# A nanobody against the protease Prp, swap by swap

A glutamate stood out on a helix of the ribosomal processing cysteine protease Prp from Eubacteriales, placing a negative charge beside a largely nonpolar patch. This was the site for a ranked series of nanobody variants. Nothing was measured in an assay: all structures and effects on binding were a model's predictions.

Target sequence: MTHVTIYRNKENECIGFTVIGHAEYAEAGEDIICAGISMLVINTCNAIEALTTAKFSLTTNESEGLIDLRLKENPTKETELLLSAMILGFENMADDQDYKEYIHLTFEEV

Starting nanobody: EVQLVESGGGVVQPGRSLRLSCAASGFTISRYNMHWVRQAPGKGLEWIGNINLVGGTNYNPSLKSLVTISRDDSTNTLYLQMNSLRAEDTAIYYCARNGPFGIVAPGSVDNLAYWGKGTLVTVSS

The predicted pose of the binder on its target:
């Protein structure tokens, strides 16, 4: 089970997220679902770093499957687009018959 | 084949400046995060900084005022400008590129998959 928390400011803009879950192998098929979730998160973090000038902090812990990203400055159009694309992917997974048992998506105002 | 070749190292006096080059082949340098890393004698790897696809730079806070990273897309070359060199800047200097997988943490060398051979910089009187 992967837990995803999206942090939003009062303007409903994404300012960060926490993803936590075990990165350990499960049965075949479950590995594909976990890999899909992980790749979505990893690609989003890497795209923010590679394609924008946004300043952020990133905390990882491989044994817990932890990835925590926090913007250090106000959201920009670029970070909003990339984070919204990640959120769209998670919302689709949370509605999907095969994925919904593997992801728990929560939104928090901070 | 991905190759990275550093050059421009040598012996320099304290207080002087030096520009290192990293010639890249087998890929287009502007399509990747490119990094400089150094290793002083008897020490671990120390991340210097990077330049990303849109030209944004990040630097190790302890080196931020002393270094500048740039690239020349027409020659496929990465540069490290170092100023006010000190004896403790004596090290082997590497350029490096991220691998295709793994997360890119700011300041981390853990996900650097392609490395040059390095160029030695010796700062001495």
């Amino acid at each position: 089970m992967t837990h995803v928390t999206i942090y939003r400011n009062k303007e409903n803009e994404c300012i960060g997220f926490t993803v936590i879950g075990h990165a350990e192998y499960a049965e075949a098929g479950e590995d594909i679902i976990c890999a899909g979730i992980s790749m979505l998160v990893i690609n989003t973090c890497n795209a923010i770093e590679a394609l924008t000038t946004a300043k952020f902090s990133l905390t990882t812990n491989e044994s817990e499957g932890l990835i925590d990203l926090r913007l250090k400055e106000n959201p920009t159009k670029e970070t909003e687009l990339l984070l919204s694309a990640m959120i769209l992917g998670f919302e689709n997974m949370a509605d999907d018959q095969d994925y919904k048992e593997y992801i728990h998506l929560t939104f928090e105002e901070v | 084949e991905v190759q990275l070749v550093e050059s421009g190292g040598g012996v320099v006096q304290p207080g002087r400046s030096l520009r290192l080059s990293c010639a890249a082949s087998g890929f287009t340098i502007s399509r990747y995060n490119m990094h400089w890393v150094r290793q002083a004698p008897g020490k671990g790897l120390e991340w210097i900084g990077n330049i990303n696809l849109v030209g944004g730079t990040n630097y190790n806070p302890s080196l931020k005022s002393l270094v500048t990273i740039s690239r020349d897309d027409s020659t496929n070359t990465l540069y490290l400008q170092m100023n006010s060199l000190r004896a403790e800047d004596t090290a082997i200097y590497y350029c490096a590129r991220n691998g295709p997988f793994g997360i890119v943490a700011p300041g981390s060398v853990d996900n650097l998959a392609y490395w040059g051979k390095g160029t030695l910089v010796t700062v001495s009187s």

Numbering runs sequentially along each chain, without an antibody scheme. The glutamate, target E49, initially formed hydrogen bonds with binder N33 and N50. The binder's CDR2 loop met the end of the helix, while CDR3 reached between the helix and neighbouring strands. Each variant was made from the best design so far and compared with it, and swaps were kept only if predicted binding improved.

## 1. Position 58

Binder N58 hydrogen-bonded to target K55 before the swap of N to P at position 58. Predicted binding was essentially unchanged. Proline made no lasting contact, suggesting that the bond was dispensable.

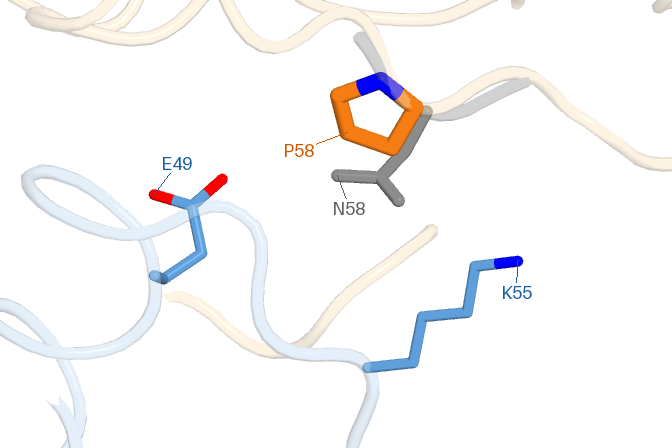
N to P at position 58, with the old side chain gray, the new one orange, and target E49 and K55 blue. Each close-up shows one of several predicted models, with close polar atoms joined by dashes; the description keeps to bonds found in a majority of the models.

## 2. Positions 52 and 56

This variant combined N to W at position 52 with G to T at position 56. Binder N52 had hydrogen-bonded to the backbone of target E49, A50 and T52, while G56 grazed target T53. The variant was predicted to bind worse. It could not be placed reliably; tryptophan may have crowded the helix end, but either swap could have been responsible.

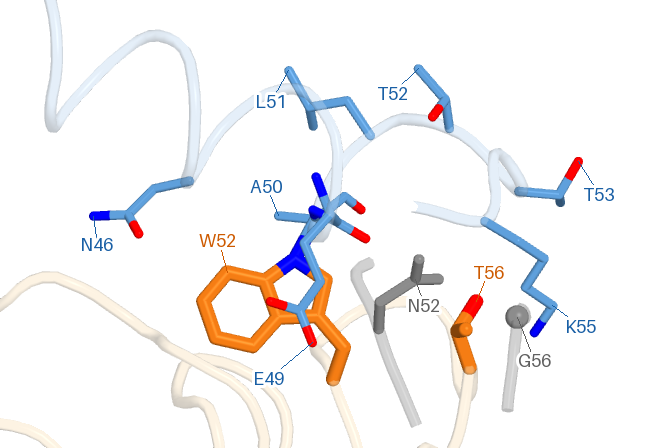
N to W at position 52 and G to T at position 56, near target E49 through T53.

## 3. Position 52

The swap of N to Y at position 52 replaced that backbone-binding asparagine alone. Predicted binding was reduced. The pose was uncertain, but a bulky ring probably could not reproduce the small amide's hydrogen bonds.

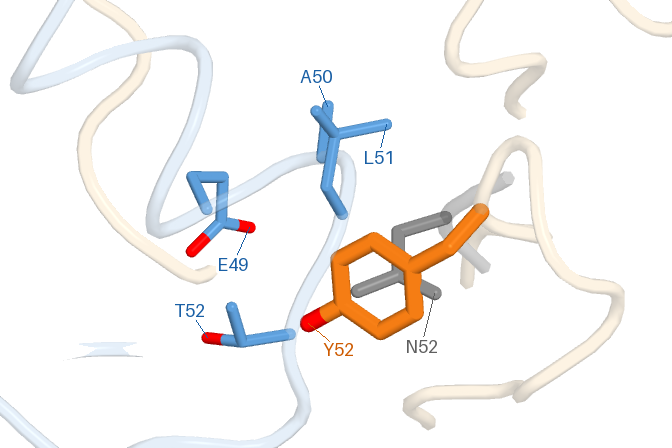
N to Y at position 52, beside target E49, A50, L51 and T52.

## 4. Position 103

In CDR3, I to M at position 103 changed a residue nestled against target C45, L58, T60 and I67. Predicted binding stayed about level. Methionine traded T60 for target I42 and kept the rest, so the patch seemed to accept another nonpolar shape.

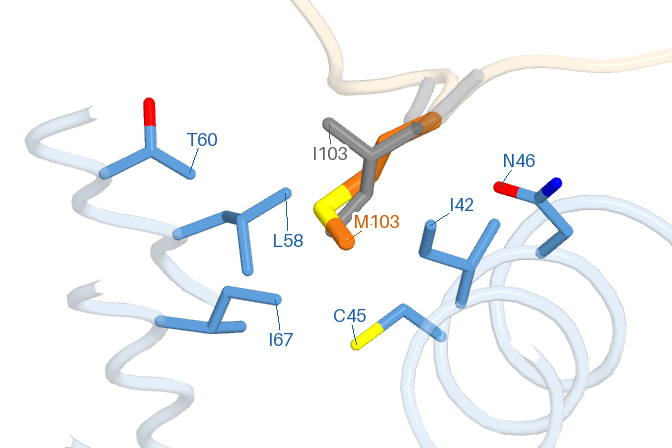
I to M at position 103, among target I42, C45, L58, T60 and I67.

## 5. Positions 53 and 103

Here L to Y at position 53 accompanied I to T at position 103. Binder L53 had rested on target A50 and L51, with a backbone hydrogen bond to A50, and I103 had occupied the nonpolar patch. The variant was predicted to bind more weakly. No dependable pose emerged. Smaller, polar threonine may have covered the patch poorly, or tyrosine may have been too large.

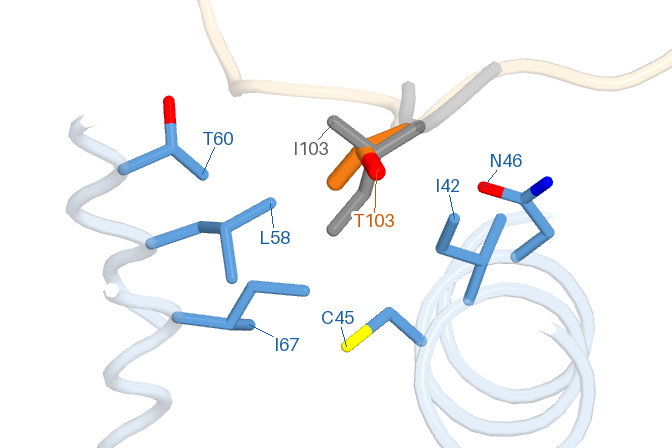
I to T at position 103, among target I42, C45, L58, T60 and I67.

## 6. Positions 52 and 103

The swaps N to L at position 52 and I to E at position 103 altered the contacts with both the helix end and the nonpolar patch. Predicted binding fell, and the geometry was unresolved. Either swap could explain this, since leucine's side chain cannot hydrogen-bond and burying glutamate's charge is costly.

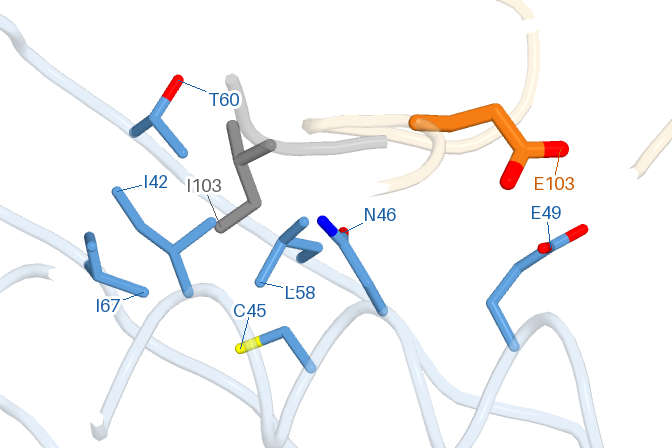
I to E at position 103, laid onto the earlier design's pose near target C45, L58, T60 and I67.

## 7. Positions 33 and 104

This variant paired N to V at position 33, in CDR1, with V to P at position 104. Binder N33 had bonded to target E49 and touched A50. Binder V104 had lain against target N46 and E49, its backbone hydrogen-bonding to N46. The variant was predicted to bind better and became the best design so far.

V33 sat against target E49 and A50, and P104 against target C45 and N46, without the backbone bond. E49 now hydrogen-bonded to binder N98 instead of N50. Binder I103 gained target I42, while binder V54 lost target T52. Nonpolar packing and a stiffer loop may both have helped, though this comparison could not separate them.

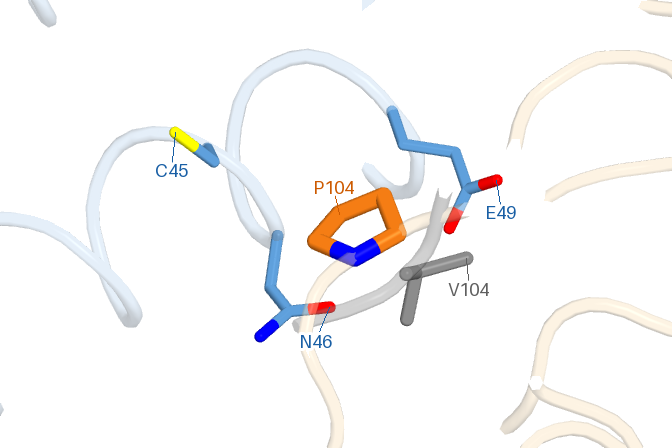
V to P at position 104, beside target C45, N46 and E49.

## 8. Position 106

Binder P106 lay against target F56 and L58 before the swap of P to M at position 106. Predicted binding hardly moved. Methionine kept both partners, suggesting that either nonpolar residue could cover this strand.

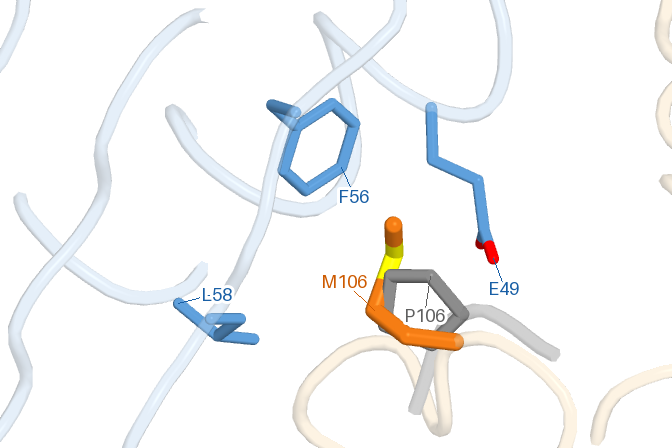
P to M at position 106, near target E49, F56 and L58.

## 9. Position 52

The swap of N to G at position 52 removed the side chain that bonded to the backbone of target E49 and T52. This variant was predicted to bind far worse. Its pose was unreliable, but glycine adds no bulk, so lost hydrogen bonds or a looser loop seemed likelier causes than crowding.

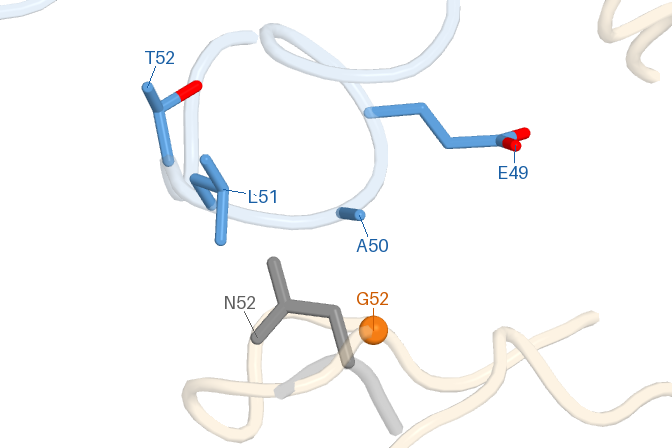
N to G at position 52, beside target E49, A50, L51 and T52.

## 10. Position 58

With N to K at position 58, the side chain bonded to target K55 was replaced again. Predicted binding was effectively unchanged. Lysine hydrogen-bonded to the backbone of target A54, while bonds from binder T57 to target K55 and binder N98 to target E49 disappeared. Gains and losses may have cancelled.

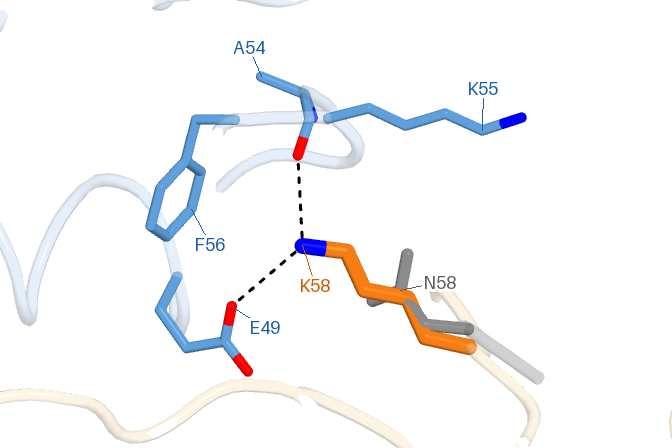
N to K at position 58, near target A54, K55 and F56.

## 11. Positions 33 and 104

Next came V to N at position 33 and P to I at position 104. The valine had touched target E49 and A50, and the proline target C45 and N46. The variant was predicted to bind worse. Binder N33 and N50 bonded to E49 again in place of N98, and I104 restored the backbone bond to N46. These hydrogen bonds apparently did not make up for the altered packing or lost rigidity.

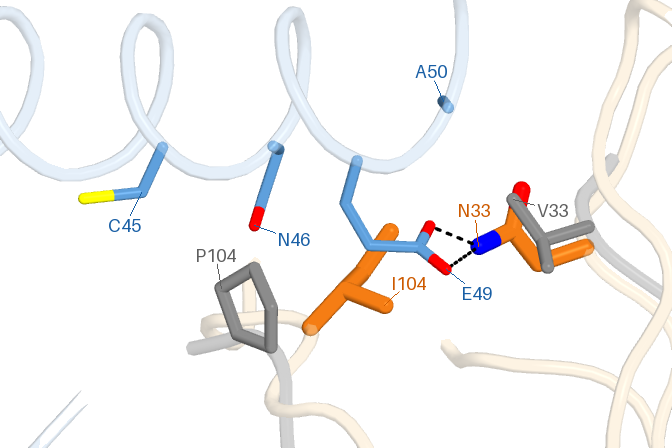
P to I at position 104 and V to N at position 33, with target C45, N46, E49 and A50.

## 12. Positions 52 and 111

This variant joined N to F at position 52, at the helix end, with N to D at position 111, which had only brushed target N46. Predicted binding was greatly reduced, and no trustworthy pose was found. Phenylalanine lacks the amide's bonding groups, although the added charge may also have hurt.

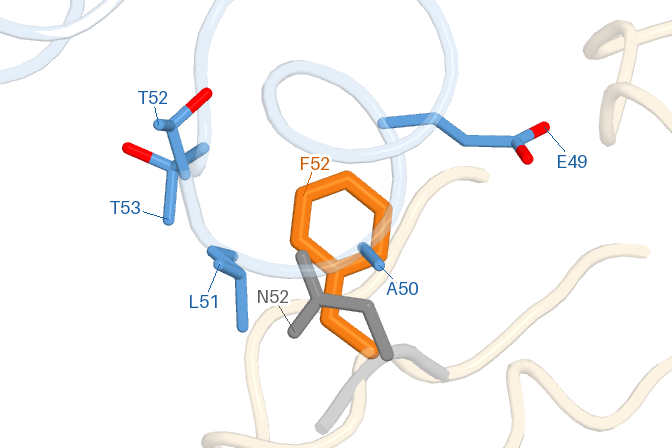
N to F at position 52, laid onto the earlier design's pose beside target E49 through T53.

## 13. Positions 56 and 111

The swaps G to R at position 56 and N to D at position 111 changed residues in glancing contact with target T53 and N46, respectively. The variant was predicted to bind much more weakly. Its placement was uncertain, and such light contacts did not explain the loss. D111 was shared with the previous variant but was never tested alone.

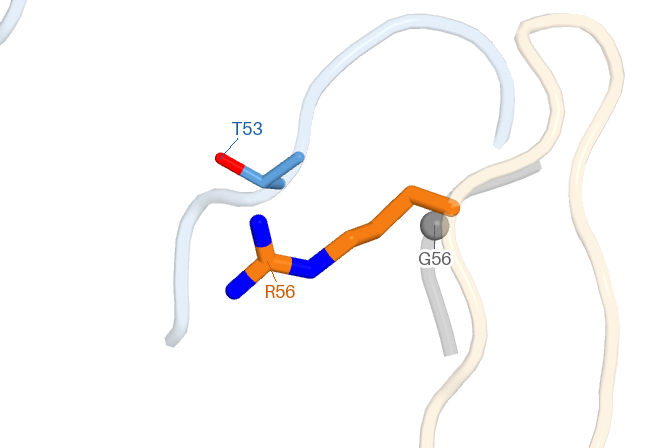
G to R at position 56, near target T53.

## 14. Position 53

Binder L53 leaned on target A50 and L51 before the swap of L to I at position 53. Predicted binding held steady. Isoleucine preserved both contacts and the backbone bond to A50, probably because its size and greasiness resemble leucine's.

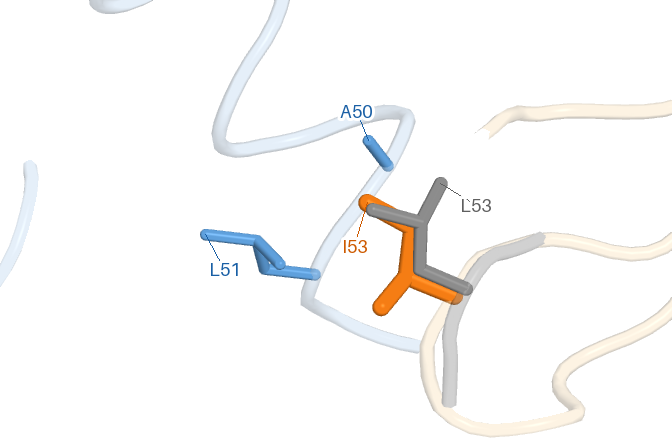
L to I at position 53, against target A50 and L51.

## 15. Position 105

The swap of A to I at position 105 enlarged a CDR3 residue with no consistent target contact. This variant was predicted to bind more tightly and became the best design so far. I105 reached target T60, and binder I103 picked up target L58. The larger side chain probably extended the nonpolar cover over the strand.

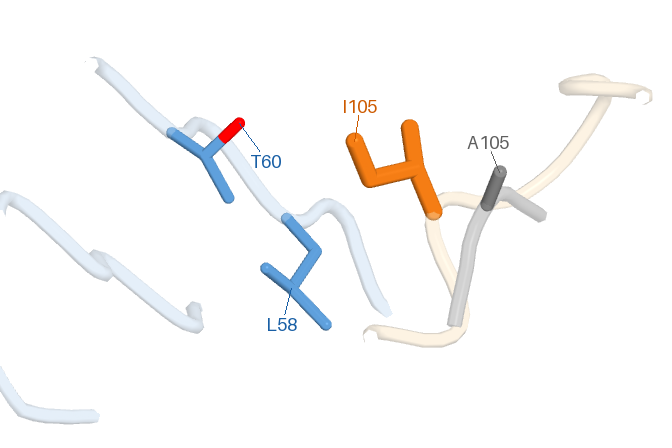
A to I at position 105, near target L58 and T60.

## 16. Positions 52 and 106

Here N to I at position 52 came with P to R at position 106. The asparagine had bonded to the backbone of target E49 and T52, and the proline had touched target F56. Predicted binding dropped sharply, leaving no clear pose. Losing the amide was a plausible cause, though arginine may also have suited F56 poorly.

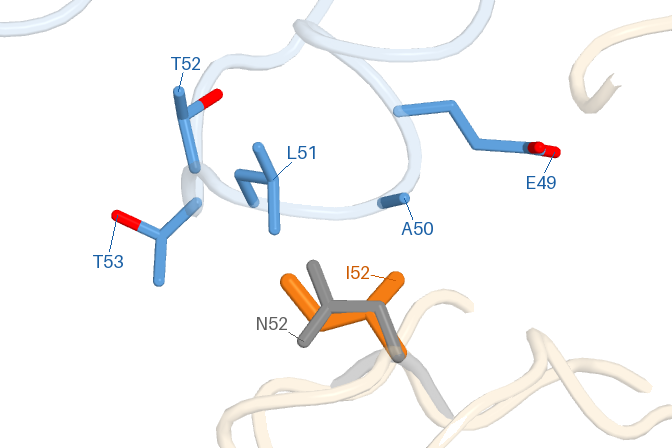
N to I at position 52, laid onto the earlier design's pose beside target E49 through T53.

## 17. Positions 54 and 101

This variant combined V to D at position 54 with F to I at position 101. The valine had contacted target L51 and T52, and the phenylalanine target M39. It was predicted to bind far worse.

D54 only skimmed L51, and I101 scarcely reached target I42. Binder N52 lost its bond to the E49 backbone, and target K55 lost its bonds to binder T57 and N58 while the like-charged binder K64 came close. A charge beside L51, the missing ring, or both may have unsettled the interface.

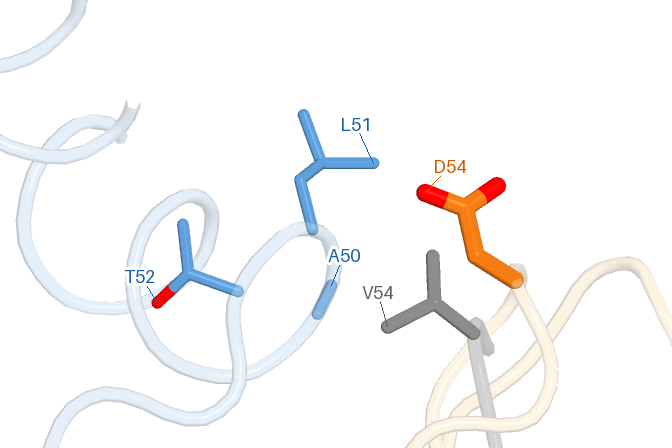
V to D at position 54, beside target A50, L51 and T52.

## 18. Position 33

On its own, V to N at position 33 replaced the valine resting on target E49 and A50. Predicted binding was strongly reduced. Binder N33 and N50 bonded to E49, while binder N98 let go and position 33 no longer covered A50. This isolated the benefit of valine, whose packing was probably worth more than hydrogen bonds that must compete with water.

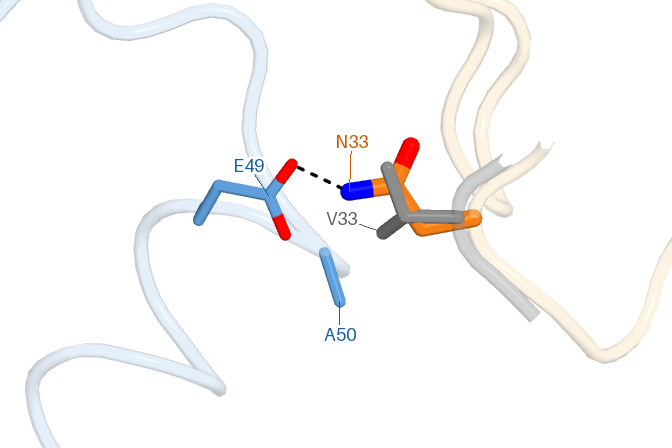
V to N at position 33, beside target E49 and A50.

## What this target wants from a binder

The best design overall was variant 15, carrying N to V at position 33, V to P at position 104 and A to I at position 105. It was predicted to bind far better than the start, with moderate confidence in the modelled interface.

Final nanobody: EVQLVESGGGVVQPGRSLRLSCAASGFTISRYVMHWVRQAPGKGLEWIGNINLVGGTNYNPSLKSLVTISRDDSTNTLYLQMNSLRAEDTAIYYCARNGPFGIPIPGSVDNLAYWGKGTLVTVSS

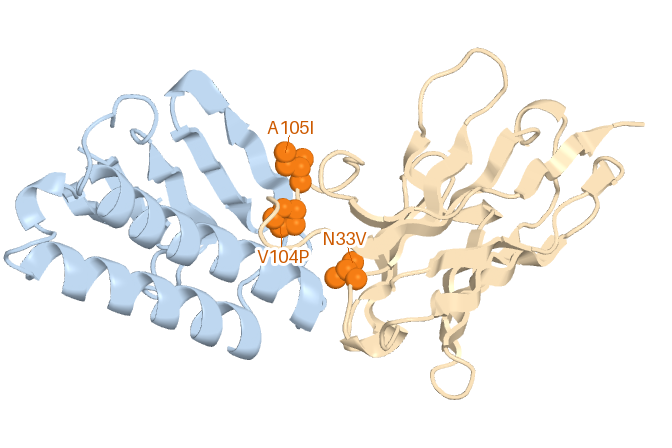
The final complex, with the target pale blue, the binder pale orange and side chains that differ from the start as orange spheres.

At the helix, the predictions favored valine at binder position 33 against target E49 and A50, with N98 supplying the glutamate's hydrogen bond. They favored asparagine at 52 to bond to the target backbone, followed by nonpolar residues at 53 and 54. In CDR3, they favored a nonpolar run: F101 on target M39, isoleucine or methionine at 103 between helix and strands, P104 on the helix and I105 on target T60. The individual contributions of V54, F101 and P104 were not isolated.

Binder positions 58 and 106 tolerated some change, whereas every variant that replaced N52 was predicted to bind worse. Less certainly, because the swaps came in pairs, the predictions argued against polar or charged residues at 103 and aspartate at 54 or 111.